The target was a bacterial tetratricopeptide repeat protein.

Target sequence: MYFPFVKAACLLFVLTLSHTPVLLGNGEVRRLLRAEVQLKNAKVYLRTGQPEKGLMLLNRSLAANPDSPESWYTRGLANFKLERHEEACQDWKKACQMEVNWCLGEEYSKAGKFCLSNETGSLE

Starting antibody Fv, with heavy and light chains each numbered sequentially: VH: EVQLVESGGGLVKPGGSLKLSCAASGFNFSQYNMSWVRQTPEKRLEWVAMINSKNGKQYYPDSVKGRFTISRDNAKNTLYLQMSSLRSEDTAMYYCARNTMMLTLDYWGQGTLVTVSA VL: DIQMTQSPASQSASLGESVTITCLASQTISSRLAWYQQKPGKSPQLLIYAADDLADGVPSRFSGSGSGTKFSFKISSLQAEDFVSYYCQQYYTPYLTFGGGTKLEIK

Predicted structure:
């Protein structure tokens, strides 16, 4: 349903945060596209009040692509909506650690009191 | 306990260079964004650099962009600030500071003084 | 770049009084505003984040309020150790900026 017609490209250039392109094979391209579709569908579930279904897709999305700060952030939203606050804070921390702009998410800013009150030096 | 200890400050002539270090302990350094903040003789605070913990992306205000470079060595728990083309207005106490996950600054070192004078 | 205008630059008060310090942002920053205390010869310490949330261990006589562009910081029942400097700081973007500071002096 969110499967755009993508040419069967054997290689995809992905710009890393180190600014070096990475050549990807067909299996990795398919895995990354699946993770993106799962993220998009999970965001719809969250907007329509179905955070359990959103969380399930986000777990799958992160298993397929753990290098997505947006997916970590969105799972934080799902866990927060399910009142799983410690898990939400850990997911939001992961996104923020990967890319600073995710430290500034609106939902994370609103939840900041209880997430920041747990910042004791991160000795775990 | 969280500790941040700056070093490398000193007297330098205009146009010169200086490299500051900040030794971090008491927390998992690799998990935190880190900043340098300076305080001028007029007691104004100015943030001058931030570096992301994982992707290493660097942020600078226009006042120092192109002249200052923030870097980190997570294996050594050390933050650096390479300063070049120094000007008299760069004279300040330079603090190493830890960003919270909301980008506030919850722990600061004691500072290292940089004086830029002919 | 987000400009923070802090007022007053200095304020005199007596022990036991209350004082209010104001910060104005050049654009909305939602509630992403922090307040710092700096004692002479020491580095700043975080007092308040998210405009009105006290950091751990901060006495309840300190409080913050505001959202959008106008923010206030209040100290009730001033104690001797409170006569130091205070700074606001926005974190709405990764490009952090501070207010010009307020020095609180005993009358």

All structures, and all judgments of stronger, weaker or unchanged binding, were computed rather than measured.

## Design 1

Predicted binding after replacement of heavy methionine 101 with serine and light proline 94 with glutamate was worse than that of the starting antibody, the initial reference. Heavy Met101 had rested against target Lys93, Cys96, Gln97, Tyr108 and Glu119, and light Pro94 against target Val100 and Leu104. The variant could not be placed reliably. Both replacements probably removed nonpolar contact, but their effects were not separated.

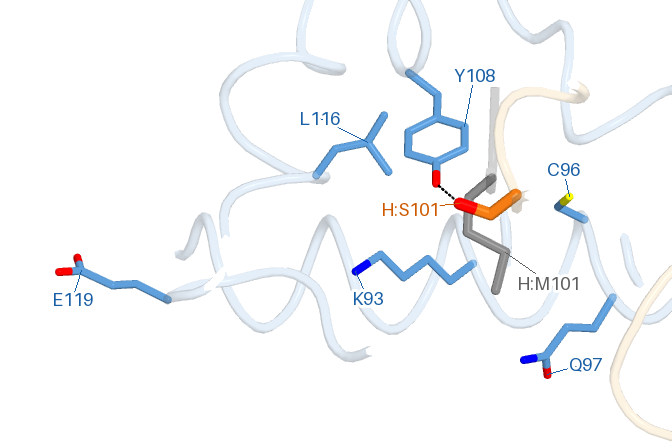
Heavy methionine 101 to serine near target Lys93, Cys96 and Tyr108, with the old side chain gray, the new one orange and target residues blue. In every panel, a dashed line is a polar contact in that particular model; the text follows the consensus of the predictions, so the two can differ.

## Design 2

Heavy tyrosine 32 to leucine produced looser predicted binding than the reference. The tyrosine had lain against target Ser122 and hydrogen-bonded to it. Leucine lacks both ring and hydroxyl, which may explain the decline, although no dependable model of the new complex emerged.

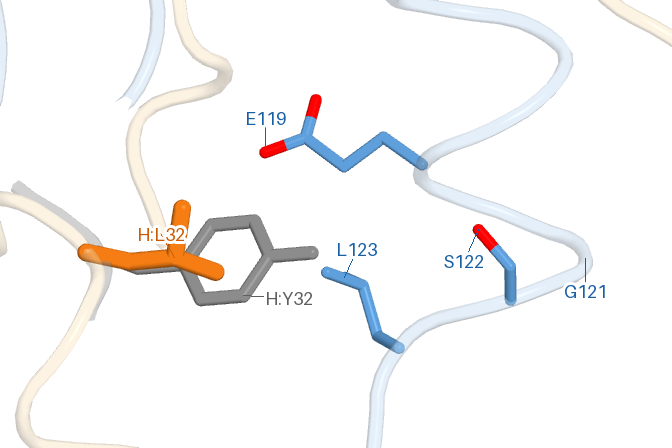
Heavy tyrosine 32 to leucine near target Glu119, Gly121 and Ser122.

## Design 3

With heavy tyrosine 32 to lysine, heavy asparagine 52 to tryptophan and heavy arginine 98 to leucine, recognition of the target was predicted to deteriorate sharply. Heavy Asn52 had hydrogen-bonded to the backbone of target Cys96 and Gln97, a close approach that a bulky indole might not fit. Heavy Tyr32 had bonded to target Ser122, while heavy Arg98 only grazed target Gly121. The new binding mode was uncertain, and no single replacement could be blamed.

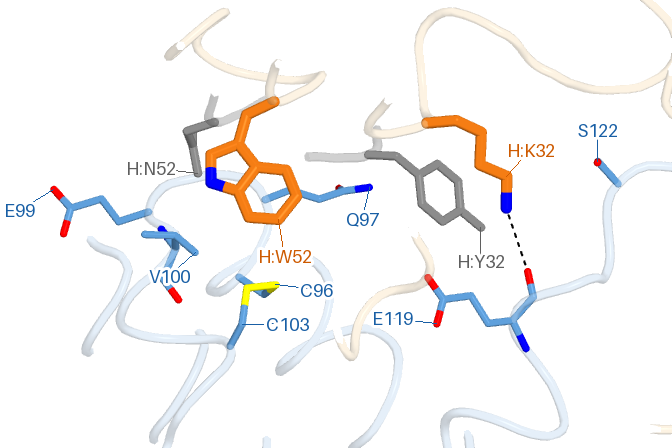
Heavy asparagine 52 to tryptophan and tyrosine 32 to lysine near target Cys96, Gln97 and Ser122.

## Design 4

Relative to the reference, the design carrying heavy asparagine 33 to aspartate, heavy asparagine 52 to threonine and light tyrosine 49 to methionine showed a large loss of predicted affinity. Its contacts could not be assigned with confidence. Heavy Asn33 had sat loosely beside target Cys96, Val100 and Cys103, a patch probably ill suited to a charge. Threonine may have failed to reproduce the hydrogen bonds of heavy Asn52, and methionine the fit of light Tyr49 against target Leu116.

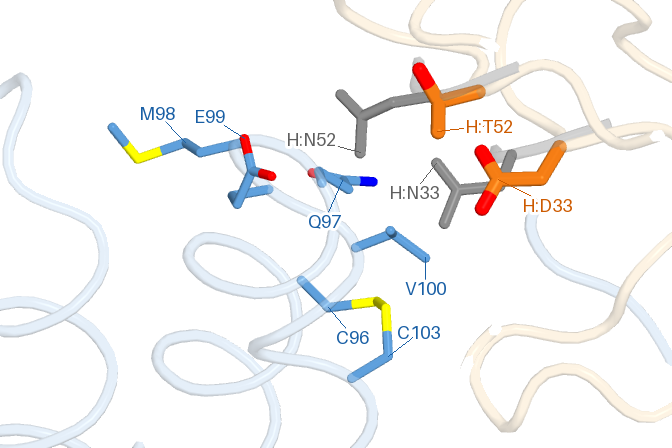
Heavy asparagine 52 to threonine and asparagine 33 to aspartate near target Cys96, Gln97 and Val100.

## Design 5

For modelled binding, the combination of heavy asparagine 33 to aspartate, light arginine 32 to glycine and light tyrosine 49 to tryptophan was very harmful. Light Arg32 had formed a salt bridge with target Glu106 and hydrogen bonds to target Ser109 and the Leu104 backbone. Losing that side chain was a plausible cause, as were the added charge near target Val100 and the larger ring beside target Leu116. No trustworthy structure was obtained.

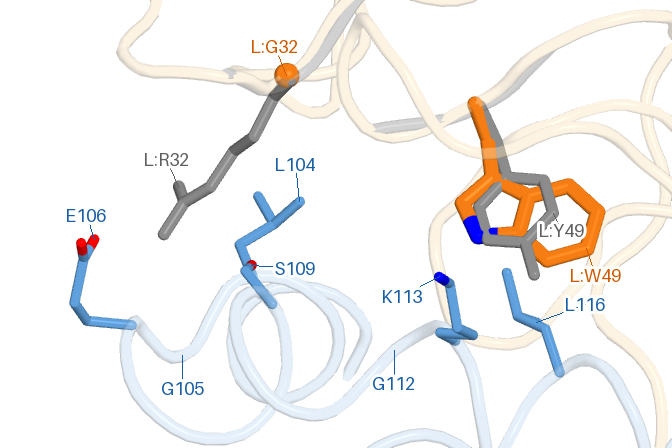
Light tyrosine 49 to tryptophan and arginine 32 to glycine, overlaid on the reference pose near target Leu104, Glu106 and Leu116.

## Design 6

After light alanine 55 to methionine, predicted binding was far better than that of the reference. Alanine had made no stable target contact, whereas the longer, flexible methionine reached target Leu116 from CDR-L2. The binding pose also moved: heavy Met101 exchanged packing against target Gln97 for Trp92 and Cys115, and heavy Asp106 no longer lay close to the like-charged target Glu119. Both the hydrophobic contact and the rearrangement probably contributed. This design became the reference.

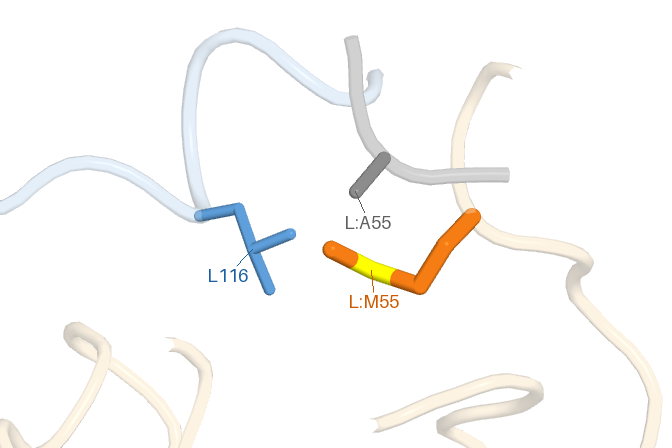
Light alanine 55 to methionine near target Leu116.

## Design 7

Heavy glutamine 31 to arginine gave much looser computed binding than the new reference. The glutamine, in CDR-H1, had contacted target Gln97 and hydrogen-bonded to target Asn118 and Thr120. Arginine only brushed target Gln97, Leu123 and Glu124, and heavy Met101 lost its packing against target Trp92 and Cys115. The long, positive side chain apparently could not sustain this polar network.

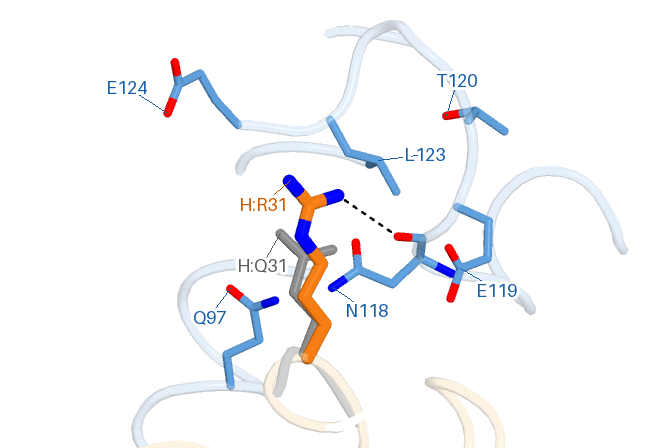
Heavy glutamine 31 to arginine near target Gln97, Asn118 and Thr120.

## Design 8

When heavy methionine 101 to serine was made alone, recognition was predicted to deteriorate greatly. This CDR-H3 methionine had nestled among target Trp92, Lys93, Cys96, Tyr108 and Cys115. Of these, serine retained only Tyr108, hydrogen-bonding to it and to target Glu119. The antibody shifted, and light Met55 left target Leu116. The new hydrogen bonds seemingly could not compensate for the lost hydrophobic burial.

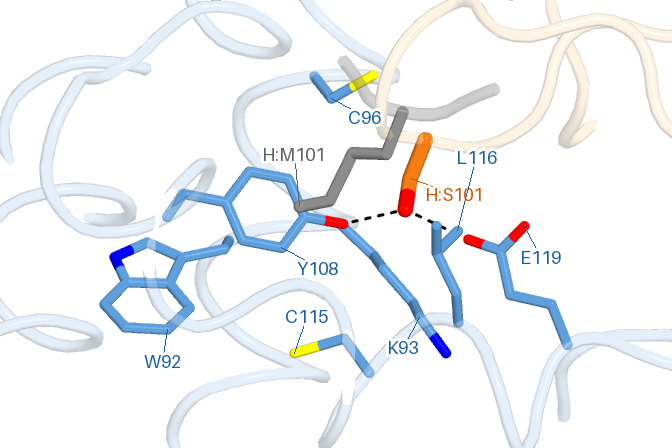
Heavy methionine 101 to serine near target Trp92, Tyr108, Cys115 and Glu119.

## Design 9

Compared with the reference, the design carrying heavy tyrosine 32 to serine, heavy methionine 50 to leucine and heavy tyrosine 59 to histidine lost predicted affinity. Heavy Leu50 and His59 both preserved contact with target Val100. Heavy Ser32, however, made no lasting contact, where tyrosine had bonded to target Ser117 and leaned on target Asn118 and Glu119. This shortening was the likeliest cause, although it was not tested alone.

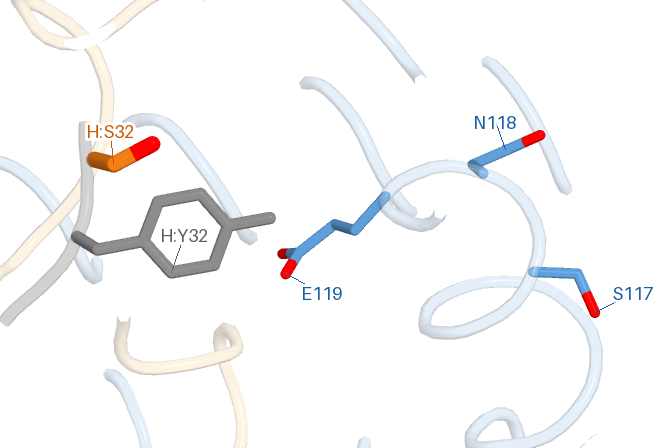
Heavy tyrosine 32 to serine near target Ser117, Asn118 and Glu119.

## Design 10

For predicted binding, heavy glutamine 31 to glutamate together with heavy asparagine 33 to tyrosine was beneficial. Heavy Glu31 gave up the bonds to target Asn118 and Thr120, but formed a salt bridge with target Lys93 and hydrogen bonds to target Gln97. Heavy Tyr33 covered target Cys96, Val100 and Cys103, which asparagine had scarcely reached, and bonded to the backbone of the first two.

Charge pairing, better filling of the nonpolar patch, or both may have outweighed the contacts lost by heavy Tyr32, Met50 and Asn52. Both replacements joined light Met55 in the reference.

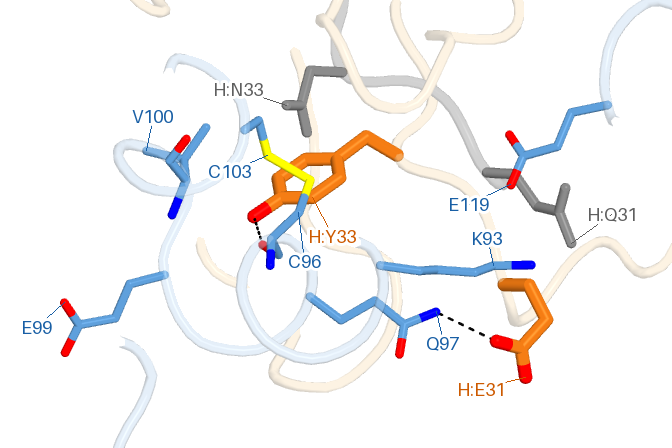
Heavy asparagine 33 to tyrosine and glutamine 31 to glutamate near target Lys93, Cys96, Gln97 and Val100.

## Design 11

Modelled binding after heavy glutamate 31 to leucine, heavy tyrosine 59 to threonine and light proline 94 to leucine was far worse than that of the reference. Nonpolar heavy Leu31 lost the salt bridge to target Lys93 and the hydrogen bonds to target Gln97. Heavy Thr59 no longer reached target Val100, while light Leu94 kept that contact but lost target Leu104. The pose also changed, and these losses may have acted together.

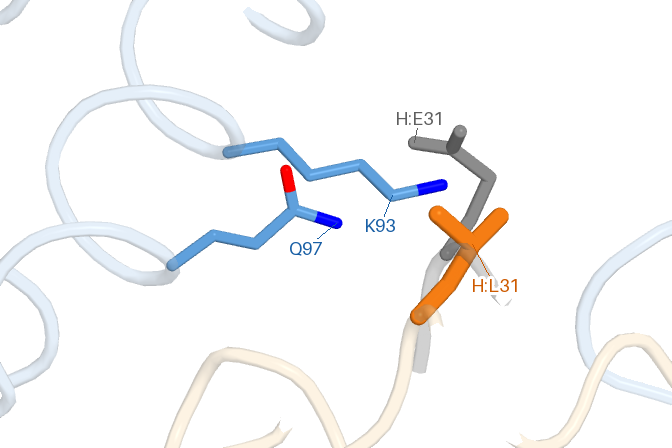
Heavy glutamate 31 to leucine near target Lys93 and Gln97.

## Design 12

Heavy tyrosine 33 to glutamate with light tyrosine 91 to phenylalanine produced much looser predicted binding than the reference. Heavy Glu33 merely skimmed target Cys96, Gln97 and Val100, without the tyrosine's packing or backbone bonds. Either ring at light position 91 made only marginal contact with target Leu104. The heavy replacement therefore seemed the more probable cause, consistent with the poor results of both designs carrying aspartate there.

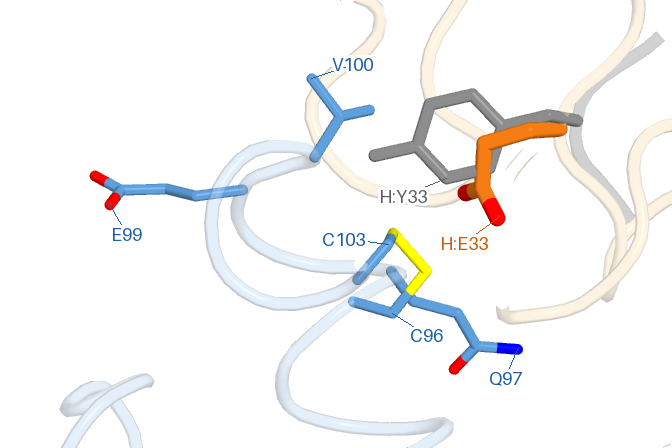
Heavy tyrosine 33 to glutamate near target Cys96, Val100 and Cys103.

## Design 13

With light serine 30 to asparagine, recognition was expected to continue essentially unaltered. Asparagine hydrogen-bonded to target Glu106, which serine had only approached. Elsewhere, heavy Tyr32 and light Met55 lost packing against target Glu119 and Thr120, respectively, so gains and losses may have cancelled. The replacement was not retained.

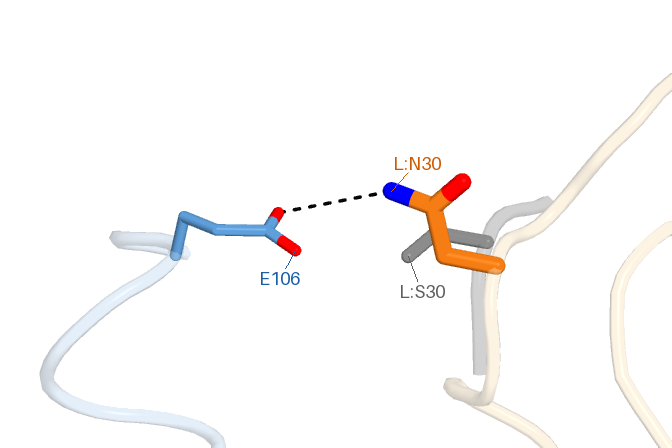
Light serine 30 to asparagine near target Glu106.

## Design 14

Against the reference, the design carrying heavy aspartate 106 to glycine, light arginine 32 to histidine and light alanine 50 to tyrosine showed a gain in predicted affinity. Light Tyr50 bonded to target Glu106 and lay against target Ser109 and Lys110, where alanine had made no persistent contact. Light His32 lacked the arginine's salt bridge to target Glu106, but kept the interactions with target Leu104 and bonded to target Ser109.

Heavy Gly106 made little contact, although removing an acid near target Glu119 may have helped. Heavy Glu31 no longer packed against target Lys93. The individual contributions were unresolved, and all three replacements were kept.

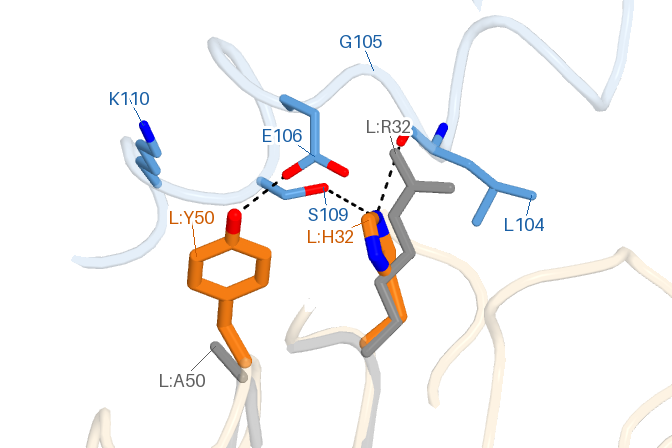
Light arginine 32 to histidine and alanine 50 to tyrosine near target Leu104, Glu106, Ser109 and Lys110.

## Resulting antibody and target preferences

Design 14 was the best overall, with predicted binding far better than that of the start. It carried heavy Glu31, Tyr33 and Gly106, and light His32, Tyr50 and Met55.

Final sequence: VH: EVQLVESGGGLVKPGGSLKLSCAASGFNFSEYYMSWVRQTPEKRLEWVAMINSKNGKQYYPDSVKGRFTISRDNAKNTLYLQMSSLRSEDTAMYYCARNTMMLTLGYWGQGTLVTVSA VL: DIQMTQSPASQSASLGESVTITCLASQTISSHLAWYQQKPGKSPQLLIYYADDLMDGVPSRFSGSGSGTKFSFKISSLQAEDFVSYYCQQYYTPYLTFGGGTKLEIK

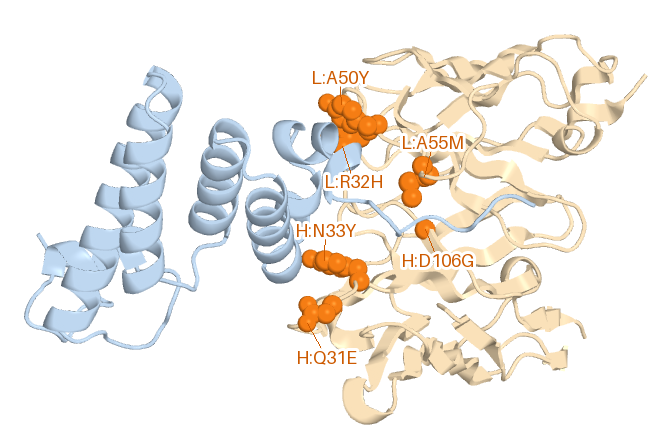
The final complex, with the target pale blue, the antibody pale orange and side chains differing from the start as orange spheres.

The predictions favored a hydrophobic center, with heavy Met101, Met102 and Leu103 covering target Lys93, Val100, Leu104, Tyr108 and Leu116. Single replacements supported methionine over a small residue at heavy position 101 and light position 55, although the latter finally contacted target Thr120 instead of Leu116. Around this center, the preferred design used tyrosines that combined packing with hydrogen bonding, at heavy positions 33 and 107 and light positions 49 and 50. Heavy position 31 suited glutamine or glutamate beside target Gln97, and light position 32 accommodated arginine or histidine against target Leu104.

The predictions disfavored serine at heavy position 101, arginine at heavy position 31 and leucine in place of heavy Tyr32. Less directly, because the evidence came from combined replacements, they argued against acids at heavy position 33, leucine at heavy position 31, replacing heavy Asn52 or light Pro94, and removing the side chain at light position 32.